The target is the ryanodine receptor Ryr from Siminovitchia acidinfaciens; the sequence used may be a single domain of it. The binding site is a largely helical surface, bordered by loops and a short strand.

Target sequence: MELREQAENSHEVWALQRVDEGWTYGKKRDDQQKHHPNLLPYSQLKEDEKDYVRNTAMETLKTVISLGYEIRRR

The starting design is a 77-residue minibinder with a short strand followed by three helices.

Starting sequence: NLILSESALTQLTKLSLNLRYAKKNPKARAKAIKQLVKEVKNMPGLSKKSAKEIIRALAMVFLGIPLGDEEADDDDQ

Predicted structure:
């Protein structure tokens, strides 16, 4: 799986979980009102935010590989 | 051999995002760690030892927090 697809999939799973918990989009994060600025489709995120998600996906993968894991598609 | 599915990696990356987004807020950080512990311990195919190793590694990588065995275990609840 390409790093971009991994990042996009992980962002969408994260977003679905936040929406399930009652969060909605808001320009500024607000934990009391449950607003988050990244509750947008991945394609609508700013490029620096997409980079942030891709970097997180890369570091997560590197971490599990360093522990001895292999990733299987199925 | 230690094997993770692509879906397991997606779940771990989502948890990693949750940790990173919470880094500056102590209450959100504690909640993110609790969710990390809960979800990784429930991942199918992971031993308790493997789950603890992953939990400790992700907390260190994304938060800089050295979780001990007790904190990486779901014993506090």
């Amino acid at each position: 799986m390409e790093l971009r697809e991994q990042a996009e999939n992980s962002h969408e799973v994260w977003a679905l979980q936040r929406v399930d918990e009652g969060w909605t989009y808001g320009k500024k994060r607000d934990d009391q009102q449950k607003h988050h600025p990244n509750l947008l489709p991945y394609s609508q995120l700013k490029e620096d935010e997409k980079d942030y998600v891709r970097n997180t996906a890369m570091e997560t993968l590197k971490t599990v590989i360093s522990l001895g894991y292999e990733i299987r598609r199925r | 051999n230690l094997i993770l599915s692509e879906s397991a990696l997606t779940q771990l990356t989502k948890l990693s995002l949750n940790l990173r987004y919470a880094k500056k807020n102590p209450k959100a950080r504690a909640k993110a760690i609790k969710q990390l512990v809960k979800e990784v311990k429930n991942m199918p195919g992971l031993s308790k030892k493997s789950a603890k190793e992953i939990i400790r590694a992700l907390a260190m990588v994304f938060l800089g927090i050295p979780l001990g065995d007790e904190e990486a275990d779901d014993d506090d609840q």

All structures and binding outcomes here are computational predictions from a model of the interface, not measurements. Each mutant carries substitutions in the binder and is compared with the template, the best design up to that point.

What does p.Glu6Asp + p.Leu9Phe + p.Leu12Phe + p.Leu17Tyr do to the first helix? Glu6 forms a salt bridge with target Arg73, and Leu9 lies against target Gln6, Leu61 and Ile71. Leu12 grazes target Thr60 and Val64, while Leu17 contacts target Ser10, Trp14, Val53 and Thr56.

Result: The mutant ranks far worse. Asp6 loses the salt bridge, Phe9 adds target Thr60, Phe12 rests on target Val64, and Tyr17 trades target Ser10 and Thr56 for Tyr52. Three aromatic rings may crowd this face, but no substitution can be blamed individually.

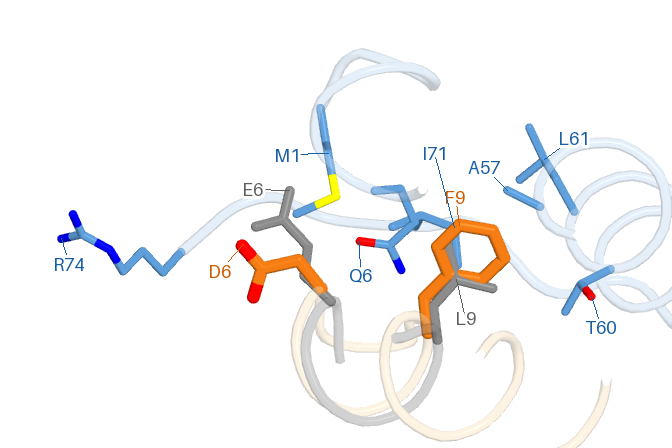
Binder p.Leu9Phe + p.Glu6Asp near target Gln6, Leu61 and Ile71, with old side chains gray, new ones orange and target residues blue. These views use one predicted model apiece and draw its polar contacts as dashes; a bond that most other predictions lack is treated as absent in the text.

How does p.Thr13Ile fare? Thr13, midway along the first helix, touches target Ser10, Thr56 and Ala57.

Result: Predicted affinity is higher, and this mutant becomes the template. Ile13 keeps target Ser10 and Ala57, leaves Thr56, and reaches Gln6 and Thr60. The threonine made no hydrogen bond to the target, so a larger nonpolar side chain probably fills the space at little cost.

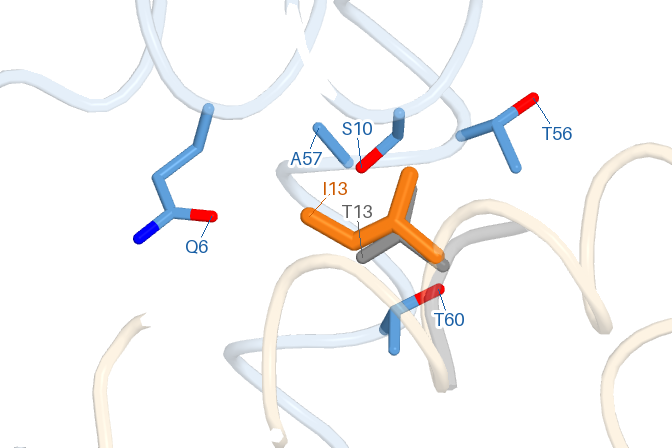
Binder p.Thr13Ile among target Gln6, Ser10, Thr56, Ala57 and Thr60.

What happens with p.Leu17Asn, one turn further along? Leu17 now sits against target Trp14, Val53 and Thr56.

Result: By the model, this mutant is far less likely to bind. Asn17 retains only target Thr56, and binder Arg20 and Tyr21 lose interactions with target Tyr52, although Arg20 gains a salt bridge to target Glu49. A short, polar amide seems a poor match for this largely hydrophobic patch.

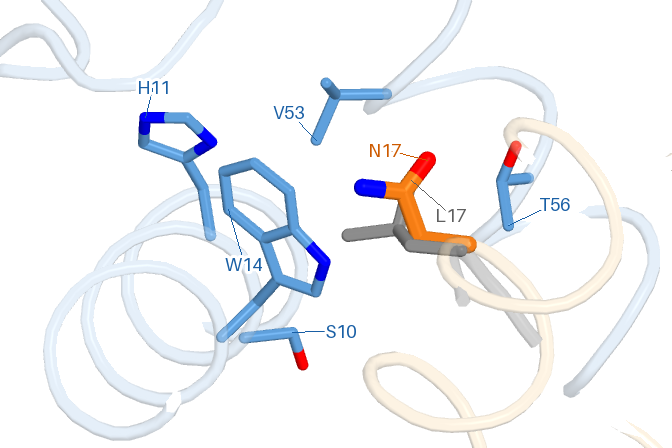
Binder p.Leu17Asn beside target Trp14, Val53 and Thr56.

What is the effect of p.Ile13Arg + p.Arg20Pro + p.Gln35Arg + p.Glu39Arg? Ile13 contacts target Gln6, Ser10, Ala57 and Thr60, and Arg20 hydrogen-bonds to target Tyr52, Asn55 and Thr56. In the second helix, Gln35 and Glu39 both hydrogen-bond to target Gln17.

Result: The combination is expected to reduce affinity sharply. Arg13 adds hydrogen bonds to target Gln6 and the Ala57 backbone, but those at binder positions 20, 35 and 39 vanish. A proline within a helix, a partly buried charge and new positive charges near target Arg18 are all plausible causes.

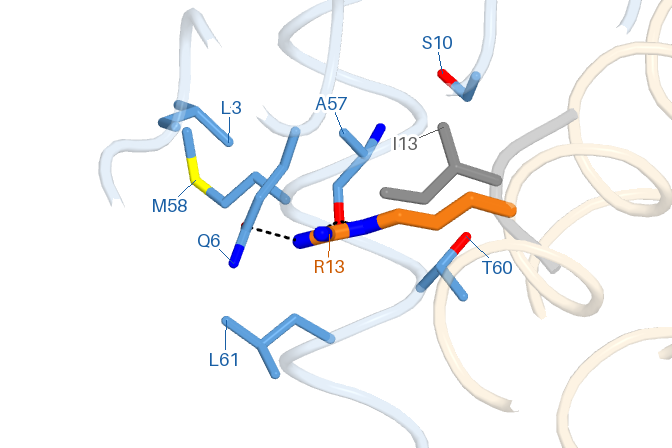
Binder p.Ile13Arg with target Gln6, Ser10, Ala57 and Thr60.

How does p.Arg20Glu + p.Tyr21Arg + p.Gln35Glu + p.Phe62His compare? Arg20 hydrogen-bonds to target Tyr52, Asn55 and Thr56, and Gln35 to target Gln17. Tyr21 lies against target Trp14, His36 and Tyr52 and hydrogen-bonds to Asn38. Phe62, in the third helix, covers target Thr56, Glu59 and Thr60.

Result: This mutant ranks better, and all four substitutions pass into the template. Arg21 forms a salt bridge with target Glu49 and a hydrogen bond with His11. Glu35 keeps target Gln17 and pairs with Arg18, despite the like charge of nearby Glu21. Glu20 holds only target Tyr52, and His62 makes little contact. Better charge matching may explain the gain, but the credit belongs to the set.

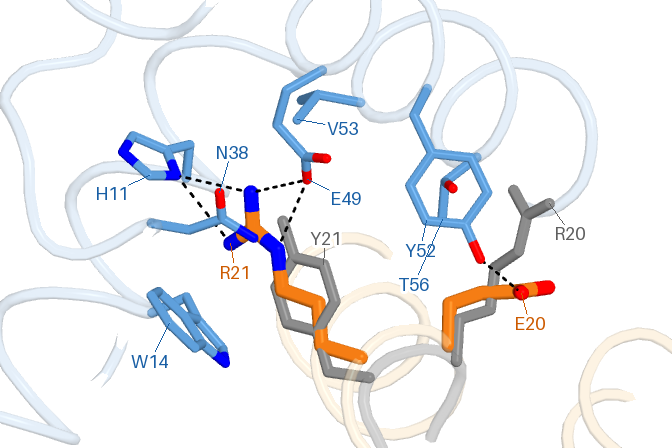
Binder p.Tyr21Arg + p.Arg20Glu near target His11, Trp14, Glu49 and Tyr52.

What follows from p.Ser16Leu? Ser16, in the first helix, hydrogen-bonds to target Thr60.

Result: Predicted affinity is lower. Leu16 rests against the same threonine but has no hydroxyl to offer it. The added nonpolar contact apparently does not repay the lost hydrogen bond.

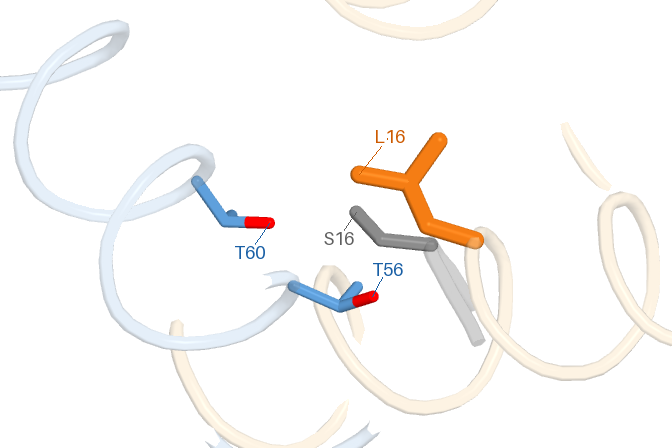
Binder p.Ser16Leu beside target Thr56 and Thr60.

How does the model respond to p.Glu71Asp? Glu71 lies in the binder's C-terminal tail and has no lasting contact with the target.

Result: The ranking is essentially unchanged, so the template stays. Asp71 also remains clear of the target, and shortening an acid away from the interface probably alters little.

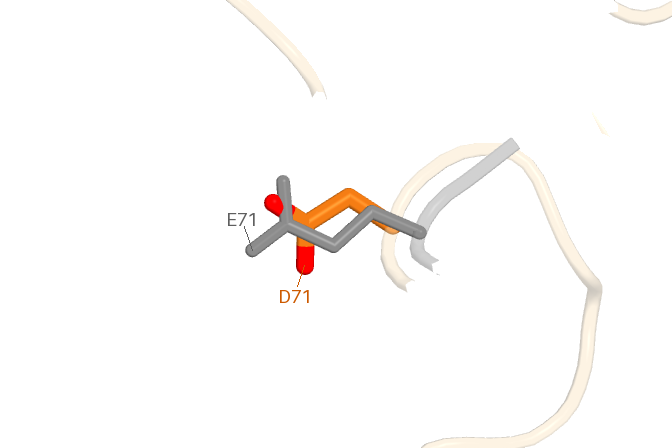
Binder p.Glu71Asp, with no target residue close enough to be drawn.

What comes of p.Arg21Tyr + p.Glu35Gln + p.His62Phe + p.Ala72Val, which restores three starting residues and alters the tail? Arg21 pairs with target Glu49, and Glu35 with target Arg18. His62 brushes target Thr56, Glu59 and Thr60, while Ala72 has no stable contact.

Result: The mutant ranks far worse. Tyr21 and Phe62 regain their earlier packing, Gln35 keeps its hydrogen bond, and Val72 stays off the target. The salt bridges to target Glu49 and Arg18 disappear, as does the one between binder Glu6 and target Arg73. Lost charge pairing is a likely cause, though this mutant cannot show which pair matters.

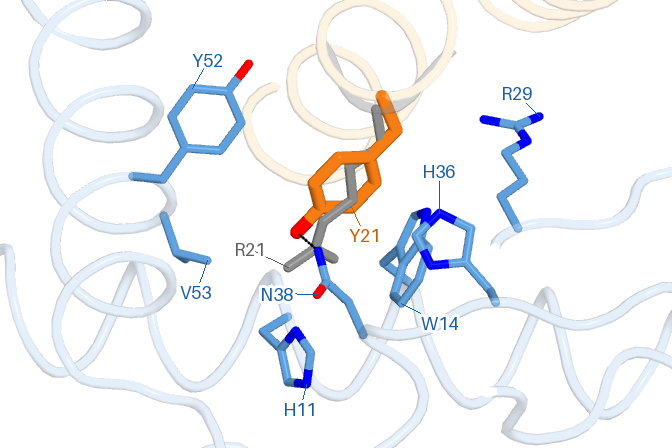
Binder p.Arg21Tyr among target His11, Trp14, His36, Asn38 and Tyr52.

What does p.Ile3Pro + p.Lys14Ile + p.Lys23Arg + p.Glu39Tyr change? Ile3, in the strand, touches target Arg72, and Lys23 barely reaches target Tyr52. Lys14 lies along target Ser10, Val13 and Trp14 and, like Glu39, hydrogen-bonds to target Gln17.

Result: The model finds this mutant less likely to bind. Pro3 and Ile14 preserve the packing, and Arg23 gains a hydrogen bond to target Tyr52. However, neither Ile14 nor Tyr39 bonds to target Gln17, which may account for the decline.

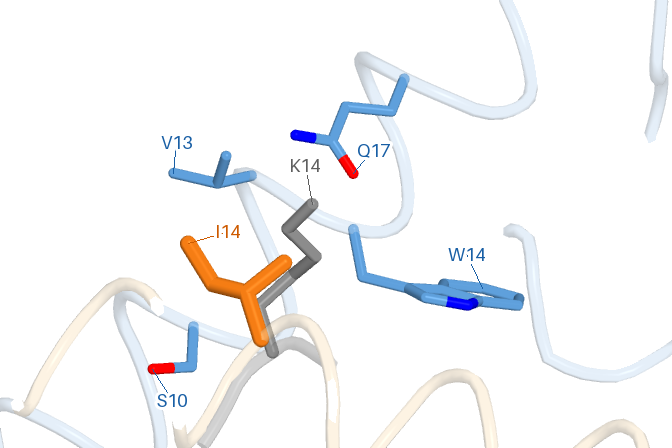
Binder p.Lys14Ile with target Ser10, Val13, Trp14 and Gln17.

Where does p.Ser50Gln leave the design? Ser50, in the third helix, hydrogen-bonds to target Tyr69.

Result: Predicted affinity is about the same, and the template is retained. Gln50 only skims the tyrosine, which suggests that the serine's hydrogen bond contributes little.

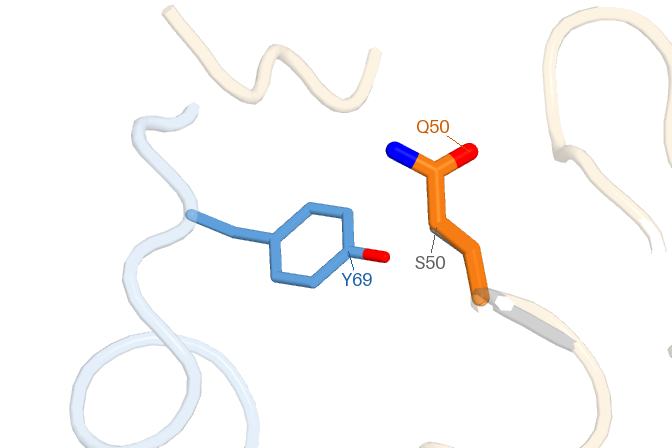
Binder p.Ser50Gln next to target Tyr69.

How does p.Leu17Phe perform? In the current template, Leu17 contacts target His11, Val53 and Thr56.

Result: The substitution is expected to reduce affinity greatly. Phe17 keeps those neighbors and adds target Ser10, but binder Glu6 and Leu9 lose contacts with target Gln6, and binder Thr10 with target Asn9. The ring may be too bulky and so shift the helix. Together with the asparagine mutant, this suggests that both size and hydrophobicity matter here.

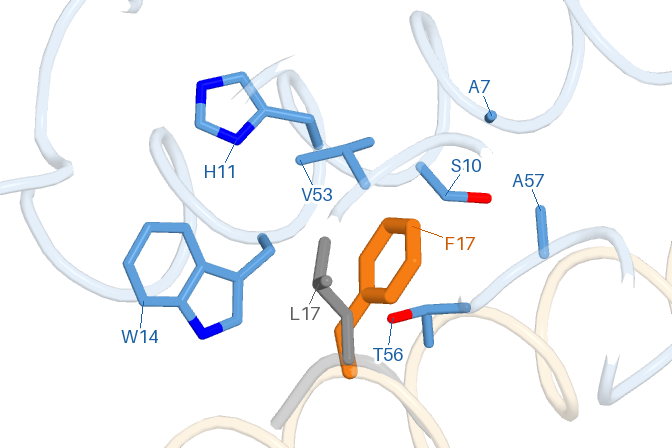
Binder p.Leu17Phe among target Ser10, His11, Val53 and Thr56.

What is the outcome of p.Ala28Trp? Ala28, in the second helix, lightly touches Arg29 and Asp31 in a target loop.

Result: The mutant ranks about level with the template and is not adopted. Trp28 lies against target Arg29 and hydrogen-bonds to Asp31, while the backbone of binder Arg21 loses its bond to target Arg29. The gain and loss may cancel.

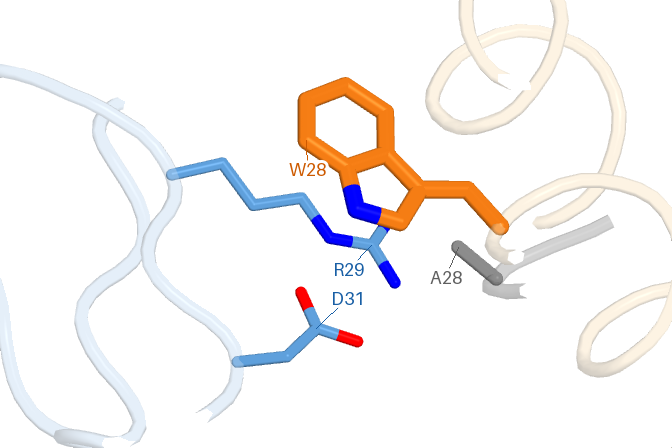
Binder p.Ala28Trp beside target Arg29 and Asp31.

What does the model make of p.Leu9Tyr + p.Leu12Ile + p.Lys14Arg + p.Asn18Ser, all in the first helix? Leu9 contacts target Gln6, Leu61 and Ile71, and Leu12 grazes target Thr60 and Val64. Lys14 hydrogen-bonds to target Gln17, and Asn18 to target Trp14 and Arg18.

Result: Predicted affinity is much lower. Tyr9, Ile12 and Arg14 keep broadly similar neighbors, but Ser18 loses the asparagine's hydrogen bonds. Binder Glu6 also loses its salt bridge to target Arg73, and binder Glu39 its bond to target Gln17. These polar losses, or a bulky ring at position 9, could be responsible.

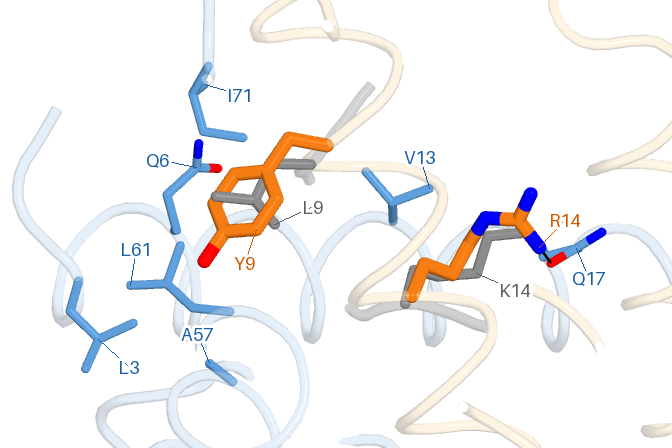
Binder p.Leu9Tyr + p.Lys14Arg near target Gln6, Val13, Gln17, Leu61 and Ile71.

What does p.Arg21Tyr do on its own? Arg21 touches target Trp14 and Asn38, hydrogen-bonds to His11 and pairs with Glu49.

Result: By the model, binding is about equally likely, and Arg21 stays in the template. Tyr21 gives up the bonds to target His11 and Glu49 but adds packing against His36 and Tyr52, apparently a fair exchange. This substitution alone therefore does not explain the large drop in the earlier mutant that included it.

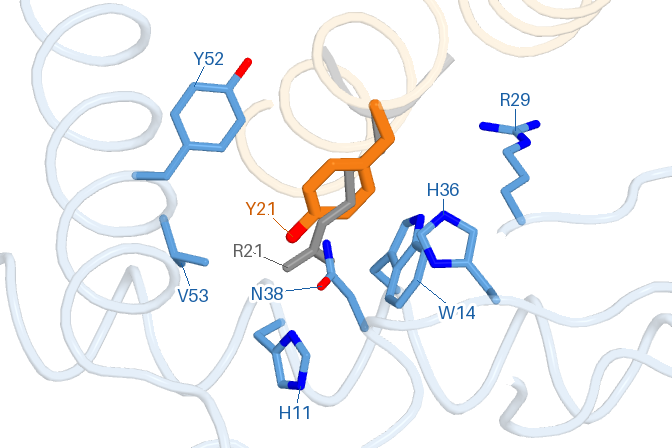
Binder p.Arg21Tyr with target His11, Trp14, His36, Asn38 and Tyr52.

How does p.Glu35Tyr turn out? Glu35 hydrogen-bonds to target Gln17 and forms a salt bridge with Arg18, close to the target's acidic Glu21.

Result: It ranks far worse. Tyr35 merely leans on target Gln17, the salt bridge is gone, and binder Glu39 loses its own bond to that glutamine. This polar patch seems to favor an acid, which would also fit the decline of the mutant that restored Gln35.

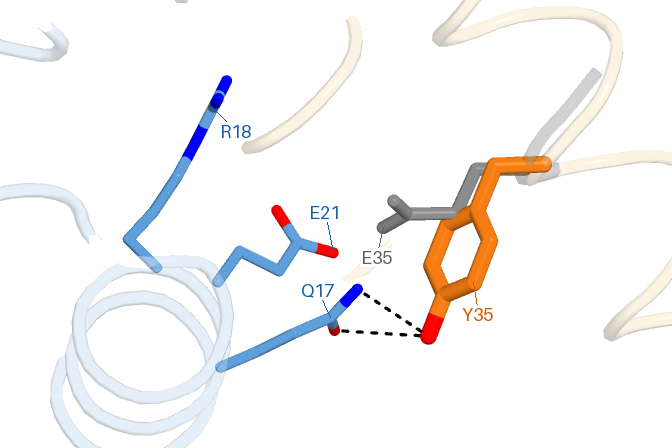
Binder p.Glu35Tyr beside target Gln17, Arg18 and Glu21.

What does p.Glu6Asp do by itself? Glu6, at the start of the first helix, contacts target Met1, forms a salt bridge with Arg73 and bonds through its backbone to Gln6.

Result: No clear change in affinity is expected, and the template stands. Asp6 keeps only the backbone bond to target Gln6, so the other contacts appear dispensable. The drop in the first mutant more likely involved its aromatic substitutions.

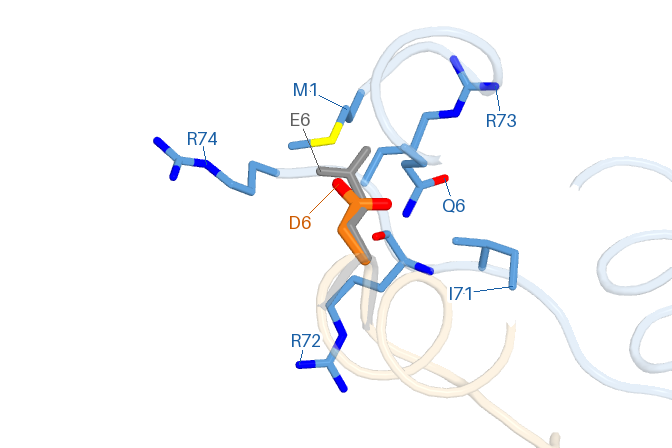
Binder p.Glu6Asp near target Met1, Gln6 and Arg73.

The best design overall carries p.Thr13Ile + p.Arg20Glu + p.Tyr21Arg + p.Gln35Glu + p.Phe62His. It ranks far better than the starting design, and the model is confident in its interface.

Final sequence: NLILSESALTQLIKLSLNLERAKKNPKARAKAIKELVKEVKNMPGLSKKSAKEIIRALAMVHLGIPLGDEEADDDDQ

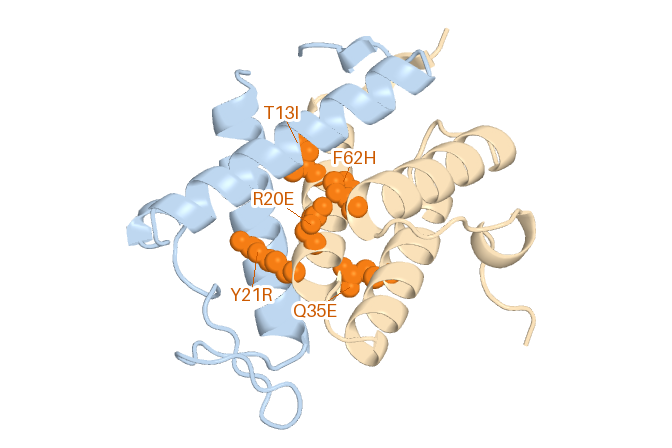
The final complex, with the target pale blue, the binder pale orange and side chains that differ from the start shown as orange spheres.

The predictions favor a binder whose first helix presents medium-sized aliphatic side chains to the target. The clearest cases are isoleucine at position 13, against target Ala57 and Thr60, and leucine at 17, against target Val53 and Thr56. Leucine at 9 is also a reasonable choice, though its replacements appear only in combinations. The binder's strand pairs with target Glu70 and Arg72 through Leu2 and Leu4, an arrangement these mutants leave largely untested.

Around this core, the model favors serine at 16 for target Thr60 and glutamate at 35 for target Gln17 and Arg18. Binder Lys14, Asn18 and Glu39 add hydrogen bonds to the same region as Glu35, although their individual value is unknown. Position 21 accepts arginine or tyrosine, and the single substitutions at 6, 28, 50 and 71 make little predicted difference. The changes to avoid, by these predictions, are a short polar side chain or a bulky ring at 17, a hydrophobic replacement for Ser16, and an aromatic ring in place of Glu35.